Scientist: The binder covers a proline-rich stretch near the target's N-terminus, an exposed strand edge and the neighbouring loops. The target is a putative tRNA (cytidine(34)-2'-O)-methyltransferase from Actinomycetes.

Target sequence: MPDSPAPPCPNPHEGADRAPAPGTPEFRILLLTPEIPGNTGNAIRLAALTGAELHLVEPLGFGFEDAHLRRAGLDYHDLAVVTVHPDLDAALAALAPARVLAFTARGSVRHDRVAYRPGDVLLFGRESTGLPEEVLADPRVTETVCLPMQPARRSLNLANAVSIAVYEAWRQHDFAGSAAHPDSLD

Starting 68-residue minibinder: QDESDIAYRKIIGPEQVGDYLIIETHIFYKSGVNTLLVKVFDDDDKLVRELLYEMNDNGEFVFVKQLK

The two are predicted to dock like this:
Amino acid sequence: MPDSPAPPCPNPHEGADRAPAPGTPEFRILLLTPEIPGNTGNAIRLAALTGAELHLVEPLGFGFEDAHLRRAGLDYHDLAVVTVHPDLDAALAALAPARVLAFTARGSVRHDRVAYRPGDVLLFGRESTGLPEEVLADPRVTETVCLPMQPARRSLNLANAVSIAVYEAWRQHDFAGSAAHPDSLD
Amino acid sequence: QDESDIAYRKIIGPEQVGDYLIIETHIFYKSGVNTLLVKVFDDDDKLVRELLYEMNDNGEFVFVKQLK
Repeated sequence: MPDSPAPPCPNPHEGADRAPAPGTPEFRILLLTPEIPGNTGNAIRLAALTGAELHLVEPLGFGFEDAHLRRAGLDYHDLAVVTVHPDLDAALAALAPARVLAFTARGSVRHDRVAYRPGDVLLFGRESTGLPEEVLADPRVTETVCLPMQPARRSLNLANAVSIAVYEAWRQHDFAGSAAHPDSLD
Repeated sequence: QDESDIAYRKIIGPEQVGDYLIIETHIFYKSGVNTLLVKVFDDDDKLVRELLYEMNDNGEFVFVKQLK
């Protein structure tokens, strides 16, 4: 039995309510069919903290009612925006024009040797299998990119890979838009 | 209405309002219809209300019904 009135109707200014700080390079995280809610939750927090956009391509291995996903957002008390696309074609069309950098263990360019530009789409695959070969061969993919690992290791956790890639891209742009401590205090 | 007719959706939140957390889903249908689904969670992470709004011709969200 509810003790309070209906919650207020939200302001009709829909869409992203949280713009990145002025000057922030707009990198876009694109997760193809992610399976594990905790990894997507970490990506939501990362996007909120860095100003990156977060895009997901269905099918997802979870619903947004999952407690881990909500809790990831709750822990930071940040308003986050997540865009969910029905398929990869729709997602890439919506994000065009943009370079698409596909992250895979067998990528041809090491992540730190990519010259990242604002608007770049950082594409990651599902946890169990990574990106399908047909996606890696898609002409809309500009480059395949790898994160270096010790020999004979299999793969990085999806959330860790996303974080490393976003922070390297942002580092190349001097963390513009951040509240981070300046390189010089003078 | 039908999930196959959805072009994309944006999930916005969480937002704290009093003792409740609110997550909004703005659903963009291929037809051009826009709806807003507001989910309200209590401090135990239980979904306690689910409200549906639809955008009218003036760009305003109008309450349609409570789903929960």

How do they fit together?

Colleague: Every structure and outcome here is computed, not measured. The binder's first strand pairs with the target's through backbone hydrogen bonds, R9 to target V84 and I11 to target V82. R9 also forms a salt bridge with target E58, while later strands cover target P7, P10 and P12.

Scientist: How does the swap G13→P rank against the starting design?

Colleague: Above it in predicted binding, so it becomes the current lead. Proline has no backbone NH, and this loop position loses its hydrogen bond with target A80, now only grazing target Y76. Binder P14 and L21 leave target L74, but I23 gains target F64 and E65, and Y8 gains target T83. A stiffer loop may favor this seating.

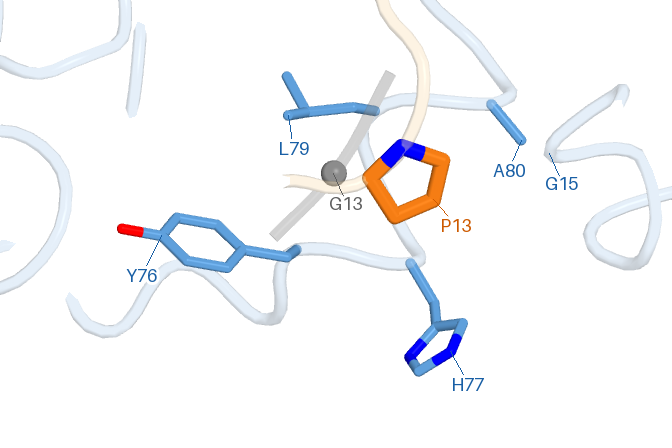
G13→P near target Y76, L79 and A80, with the old side chain gray, the new one orange and target residues blue. In every panel, a dashed line is a polar contact in that particular model; the text counts only contacts that most of the models share.

Scientist: Does A7→M + I11→M + E24→F reduce affinity?

Colleague: Yes, sharply in the prediction, so the current lead stays. Binder I11 lies against target F64 and V84, whereas A7 only brushes target P86 and E24 skims target P10 and N11. Flexible methionine might fit worse than branched isoleucine, but the candidate cannot be placed reliably, and no single swap can be blamed.

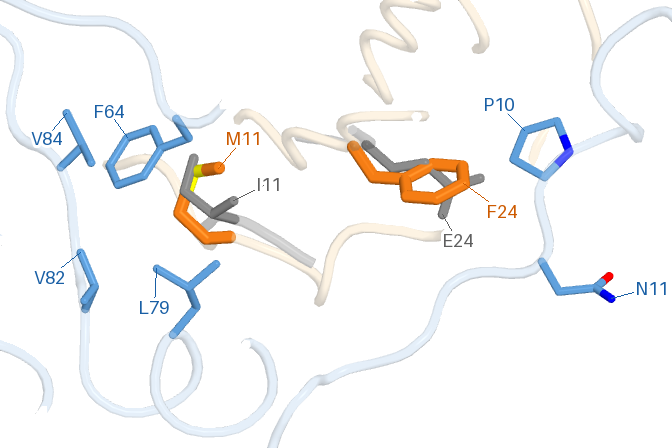
I11→M and E24→F laid onto the earlier design's pose, near target P10, N11, F64 and V84.

Scientist: With E24→A + F28→L + G59→S, would binding suffer?

Colleague: Yes, predicted binding falls steeply, and the swaps are dropped. Again the binding position is uncertain. Binder E24 makes only slight contact, and F28 and G59 make nothing lasting, so contacts don't explain it. Replacing an aromatic ring or a glycine could disturb the binder's own sheet.

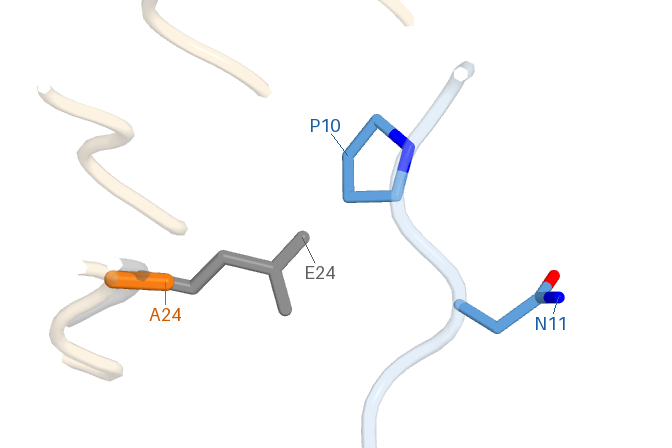
E24→A laid onto the earlier design's pose, beside target P10 and N11.

Scientist: Does P13→G + I23→T + E24→Q make it bind better?

Colleague: No, it is predicted to bind worse, so we keep the current lead. The binder moves, G13 recovers its hydrogen bond with target A80, and Q24 meets target P10. Binder I12 and P14 also gain nonpolar contacts, but T23 loses target F64 and E65. That loss may outweigh the gains, though this candidate cannot separate the swaps.

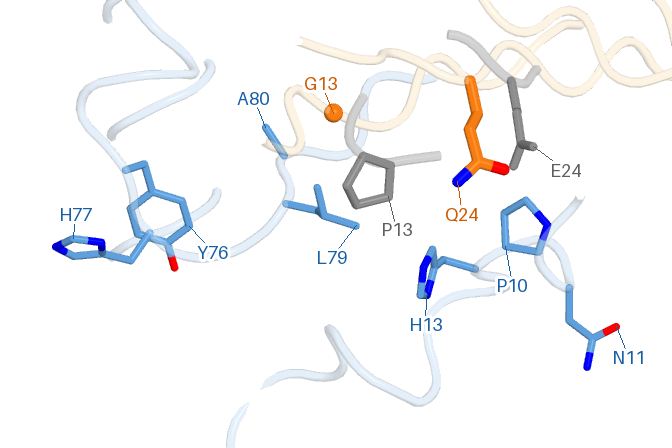
P13→G and E24→Q, with target P10, N11, Y76 and A80.

Scientist: Where does N34→Q rank against the current lead?

Colleague: Higher in predicted binding, and it takes over. Neither amide makes a lasting target contact from this spot in the fourth strand. The binder settles differently, perhaps because glutamine suits a strand better than asparagine, but the contacts offer no explanation.

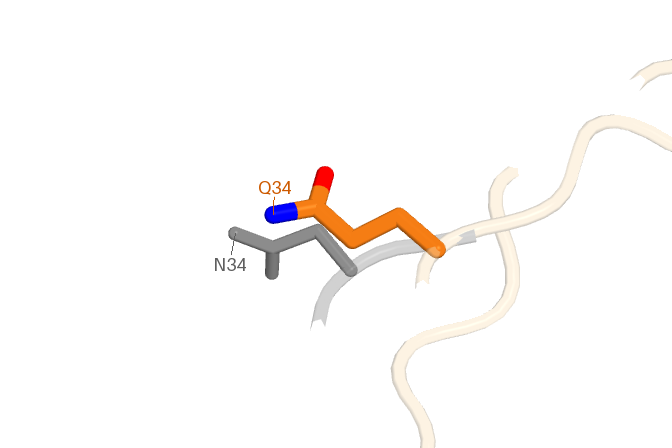
N34→Q, with no target residue close enough to draw.

Scientist: Does K10→E weaken binding?

Colleague: Yes, it lowers predicted affinity, so K10 stays. Either side chain rests against target V81, but the binder is displaced, L21 loses target E65, and D45 gains a salt bridge with target R70. The reversed charge may sit poorly at a site with several acidic residues.

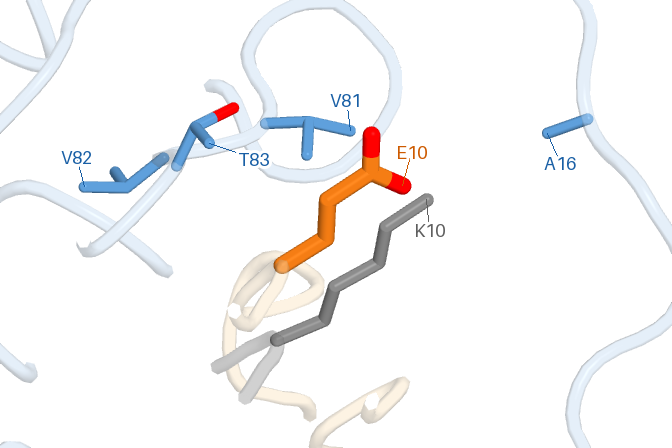
K10→E beside target A16, V81, V82 and T83.

Scientist: If we make K68→H, does binding suffer?

Colleague: No, it is expected to hold about steady, and the current lead is unchanged. The binder repositions, but its C-terminal residue has no persistent target partner as either lysine or histidine.

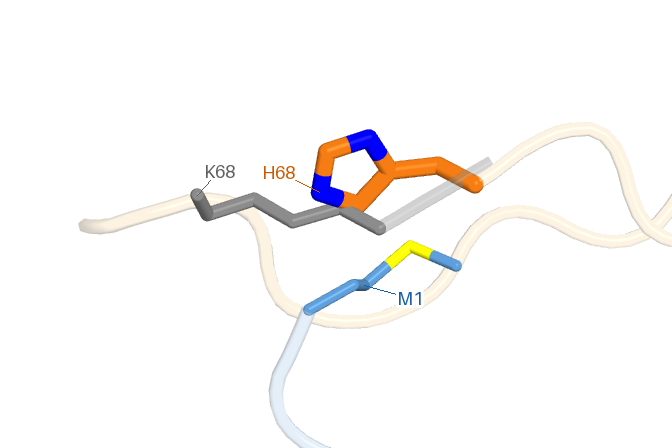
K68→H with target M1.

Scientist: Does P14→Y + E24→Q + K39→R improve binding?

Colleague: Yes, predicted binding goes up, and all three swaps enter the current lead. The binder reseats itself. Where P14 only grazes target Y76 and L79, the broad ring of Y14 lies against target R70, D75 and L79. E24 rests on target P10, whereas Q24 hydrogen-bonds to the backbone of target N11 and H13 and nestles against P12 and H13. Position 39 stays out of contact. Y14 and Q24 both look useful, but this candidate cannot divide the credit.

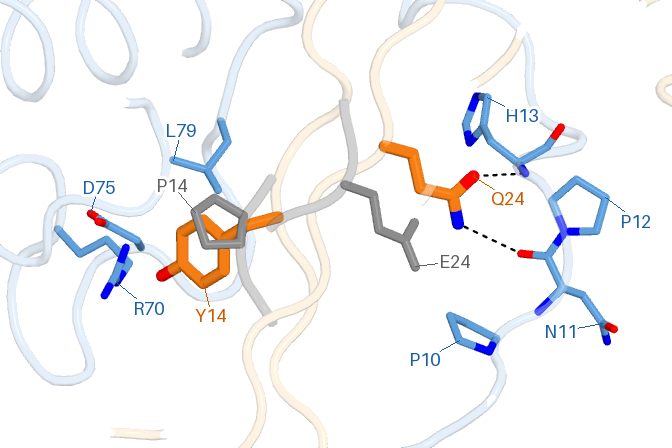
P14→Y and E24→Q, with target N11, P12, H13, R70, D75 and L79.

Scientist: How does Y14→N + I23→N + F61→T compare with the current lead?

Colleague: It ranks far lower in predicted binding and is set aside. N14 hydrogen-bonds to the backbone of target R70 and meets L74, but gives up D75 and L79. N23 loses target F64 and E65, while T61 keeps target P12. Binder L21 also leaves target E65, and binder E15 approaches the like-charged target E14. Small polar side chains probably cover these surfaces poorly, though their separate effects are unknown.

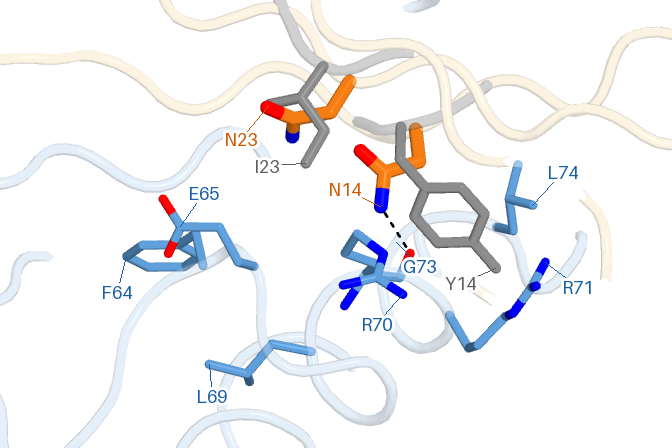
Y14→N and I23→N, with target F64, E65, R70 and L74.

Scientist: Does Q24→E reduce affinity?

Colleague: Yes, the prediction is weaker, so Q24 stays. Glutamate still touches target P12 and H13 and bonds to the H13 backbone, but the bond to target N11 disappears. Binder L51 picks up target C9. Glutamine's amide can both donate and accept hydrogen bonds, whereas charged glutamate only accepts, which likely explains the preference. This isolates a benefit from Q24.

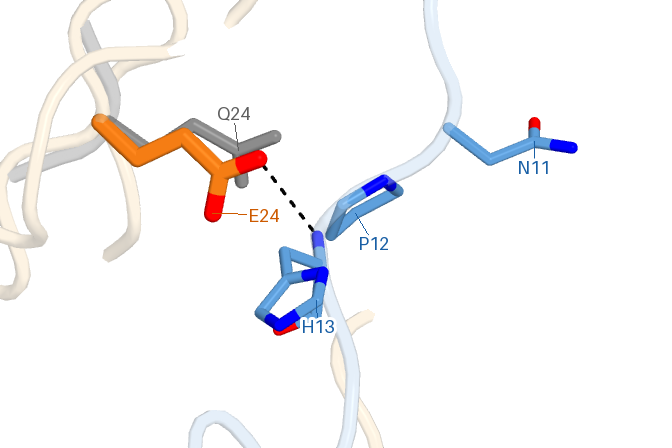
Q24→E beside target N11, P12 and H13.

Scientist: Would binding suffer with I6→K?

Colleague: Yes, modelled binding declines, and we keep I6. Both residues merely brush target P86 from this loop, and binder F61 gains target H13. Those contacts don't account for the decline.

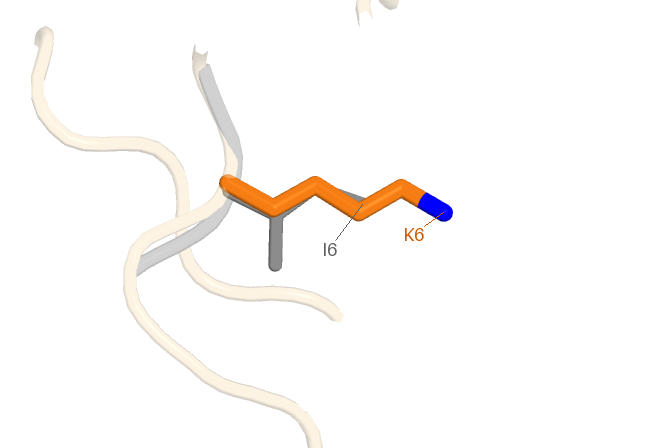
I6→K, with no target residue near enough to draw.

Scientist: Does I22→R + F41→Y + F61→L give a better binder?

Colleague: No, it is predicted to bind far worse, so the current lead stands. I22 lies against target P8 and P10, and R22 trades that for a hydrogen bond to the P8 backbone. Y41 keeps target E65, L61 keeps target P12, and binder D45 forms a salt bridge with target R70. Putting a charge where nonpolar contact covered proline rings is a plausible cause, but it isn't tested alone.

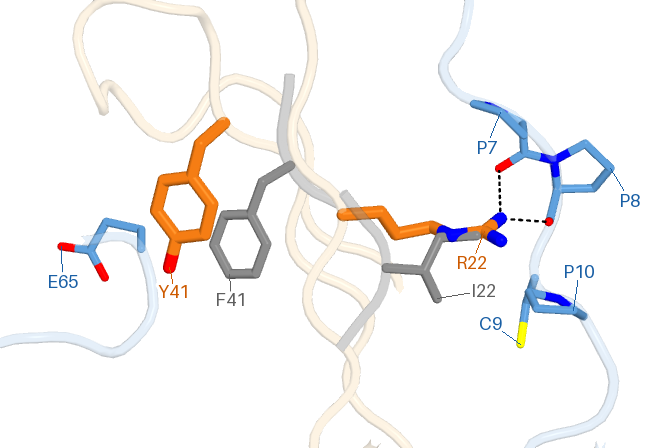
I22→R and F41→Y, with target P8, P10 and E65.

Scientist: How should L21→Y be ranked?

Colleague: Far below the current lead in predicted binding, so L21 remains. Leucine fits against target E65 and R70. Tyrosine keeps R70 but meets E65 through a hydrogen bond to its backbone. Binder Y14 gains target L74, and D45 pairs with target R70. Despite those additions, the larger ring may fit this space less well.

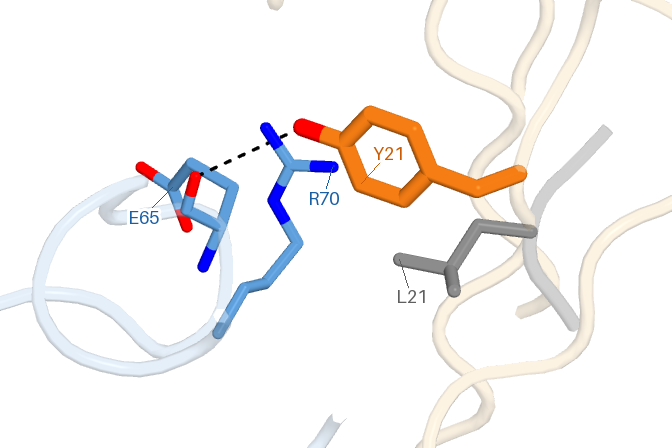
L21→Y beside target E65 and R70.

Scientist: Does Y8→H cost any affinity?

Colleague: No, predicted affinity is about the same, and the current lead keeps Y8. Either ring rests against target T83, which suggests this first-strand position doesn't need tyrosine's size or hydroxyl.

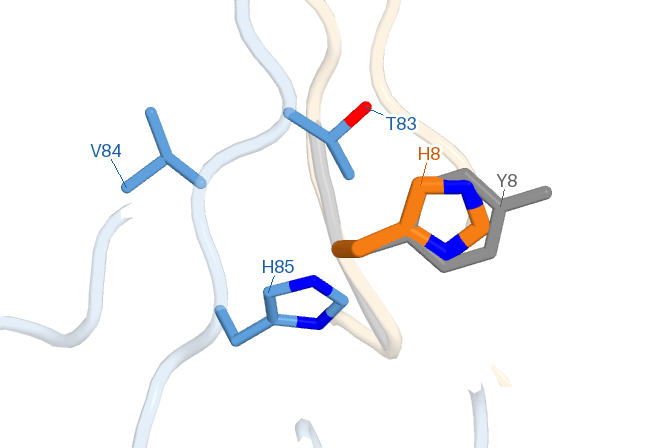
Y8→H beside target T83, V84 and H85.

Scientist: If P13→L is made, would binding suffer?

Colleague: Yes, severely in the prediction, so proline stays. P13 by now sits against target L79 and V81, while leucine touches target A16 and L79. The strand pairing slips by one residue: binder K10 takes over R9's salt bridge with target E58 and its backbone bond with target V84, and Y8 loses target T83. Since proline also ranks above glycine, its compact, rigid ring may help position the adjoining strand.

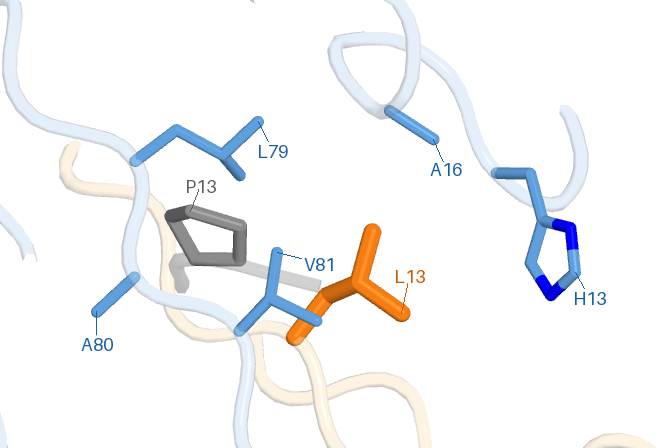
P13→L with target H13, A16, L79 and V81.

Scientist: Does I23→T strengthen binding?

Colleague: No, predicted binding is much weaker, and I23 stays. Threonine is branched too, but smaller and polar, and it loses target F64 and E65. Binder L21 also loses target E65, and salt bridges from D45 to target R70 and R71 don't compensate. This isolates the position and suggests it needs nonpolar bulk, consistent with the earlier candidates carrying T23 or N23.

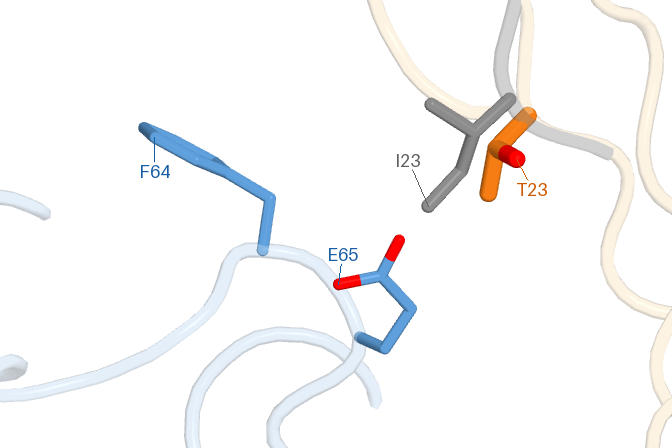
I23→T beside target F64 and E65.

Scientist: Which design comes out best overall?

Colleague: The one carrying G13→P + P14→Y + E24→Q + N34→Q + K39→R. Its predicted binding is far better than the starting design's, and its interface is modelled with confidence.

Final sequence: QDESDIAYRKIIPYEQVGDYLIIQTHIFYKSGVQTLLVRVFDDDDKLVRELLYEMNDNGEFVFVKQLK

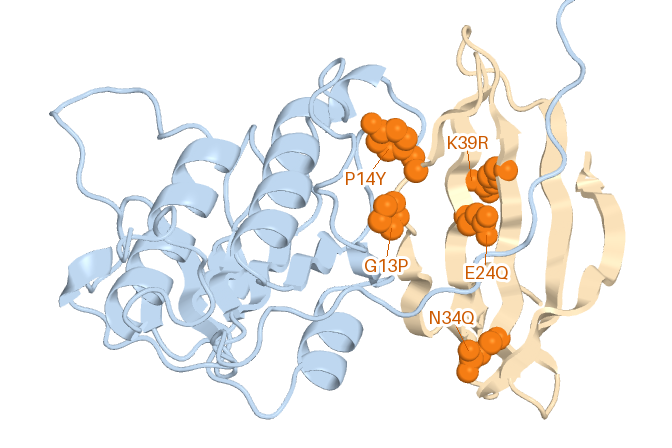
The whole final complex, with the target pale blue, the binder pale orange and side chains that differ from the start as orange spheres.

Scientist: So what does this target want from a binder?

Colleague: The predictions favor a strand paired with target V82 and V84, with binder R9 reaching target E58, K10 reaching target D17, and I11 against target F64. In the following loop they favor rigid P13 over target L79 and V81. Aromatic Y14 covers target R70, D75 and L79, though its benefit is never isolated.

The third strand carries much of the rest: nonpolar L21 against target E65 and R70, I22 over target P8 and P10, I23 against target F64, and the neutral amide of Q24 bonding to the target backbone at N11 and H13. Binder Y20, V38, V40, Y53 and F61 add cover over the target's prolines. Binder positions 8 and 68 tolerate histidine, while Q34 and I6 are preferred for reasons the contacts don't reveal.

In the binder, the predictions argue against glutamate at 10 or 24, glycine or leucine at 13, tyrosine at 21 and small polar residues at 23. Above all, they discourage trading a close nonpolar fit for an extra hydrogen bond or salt bridge.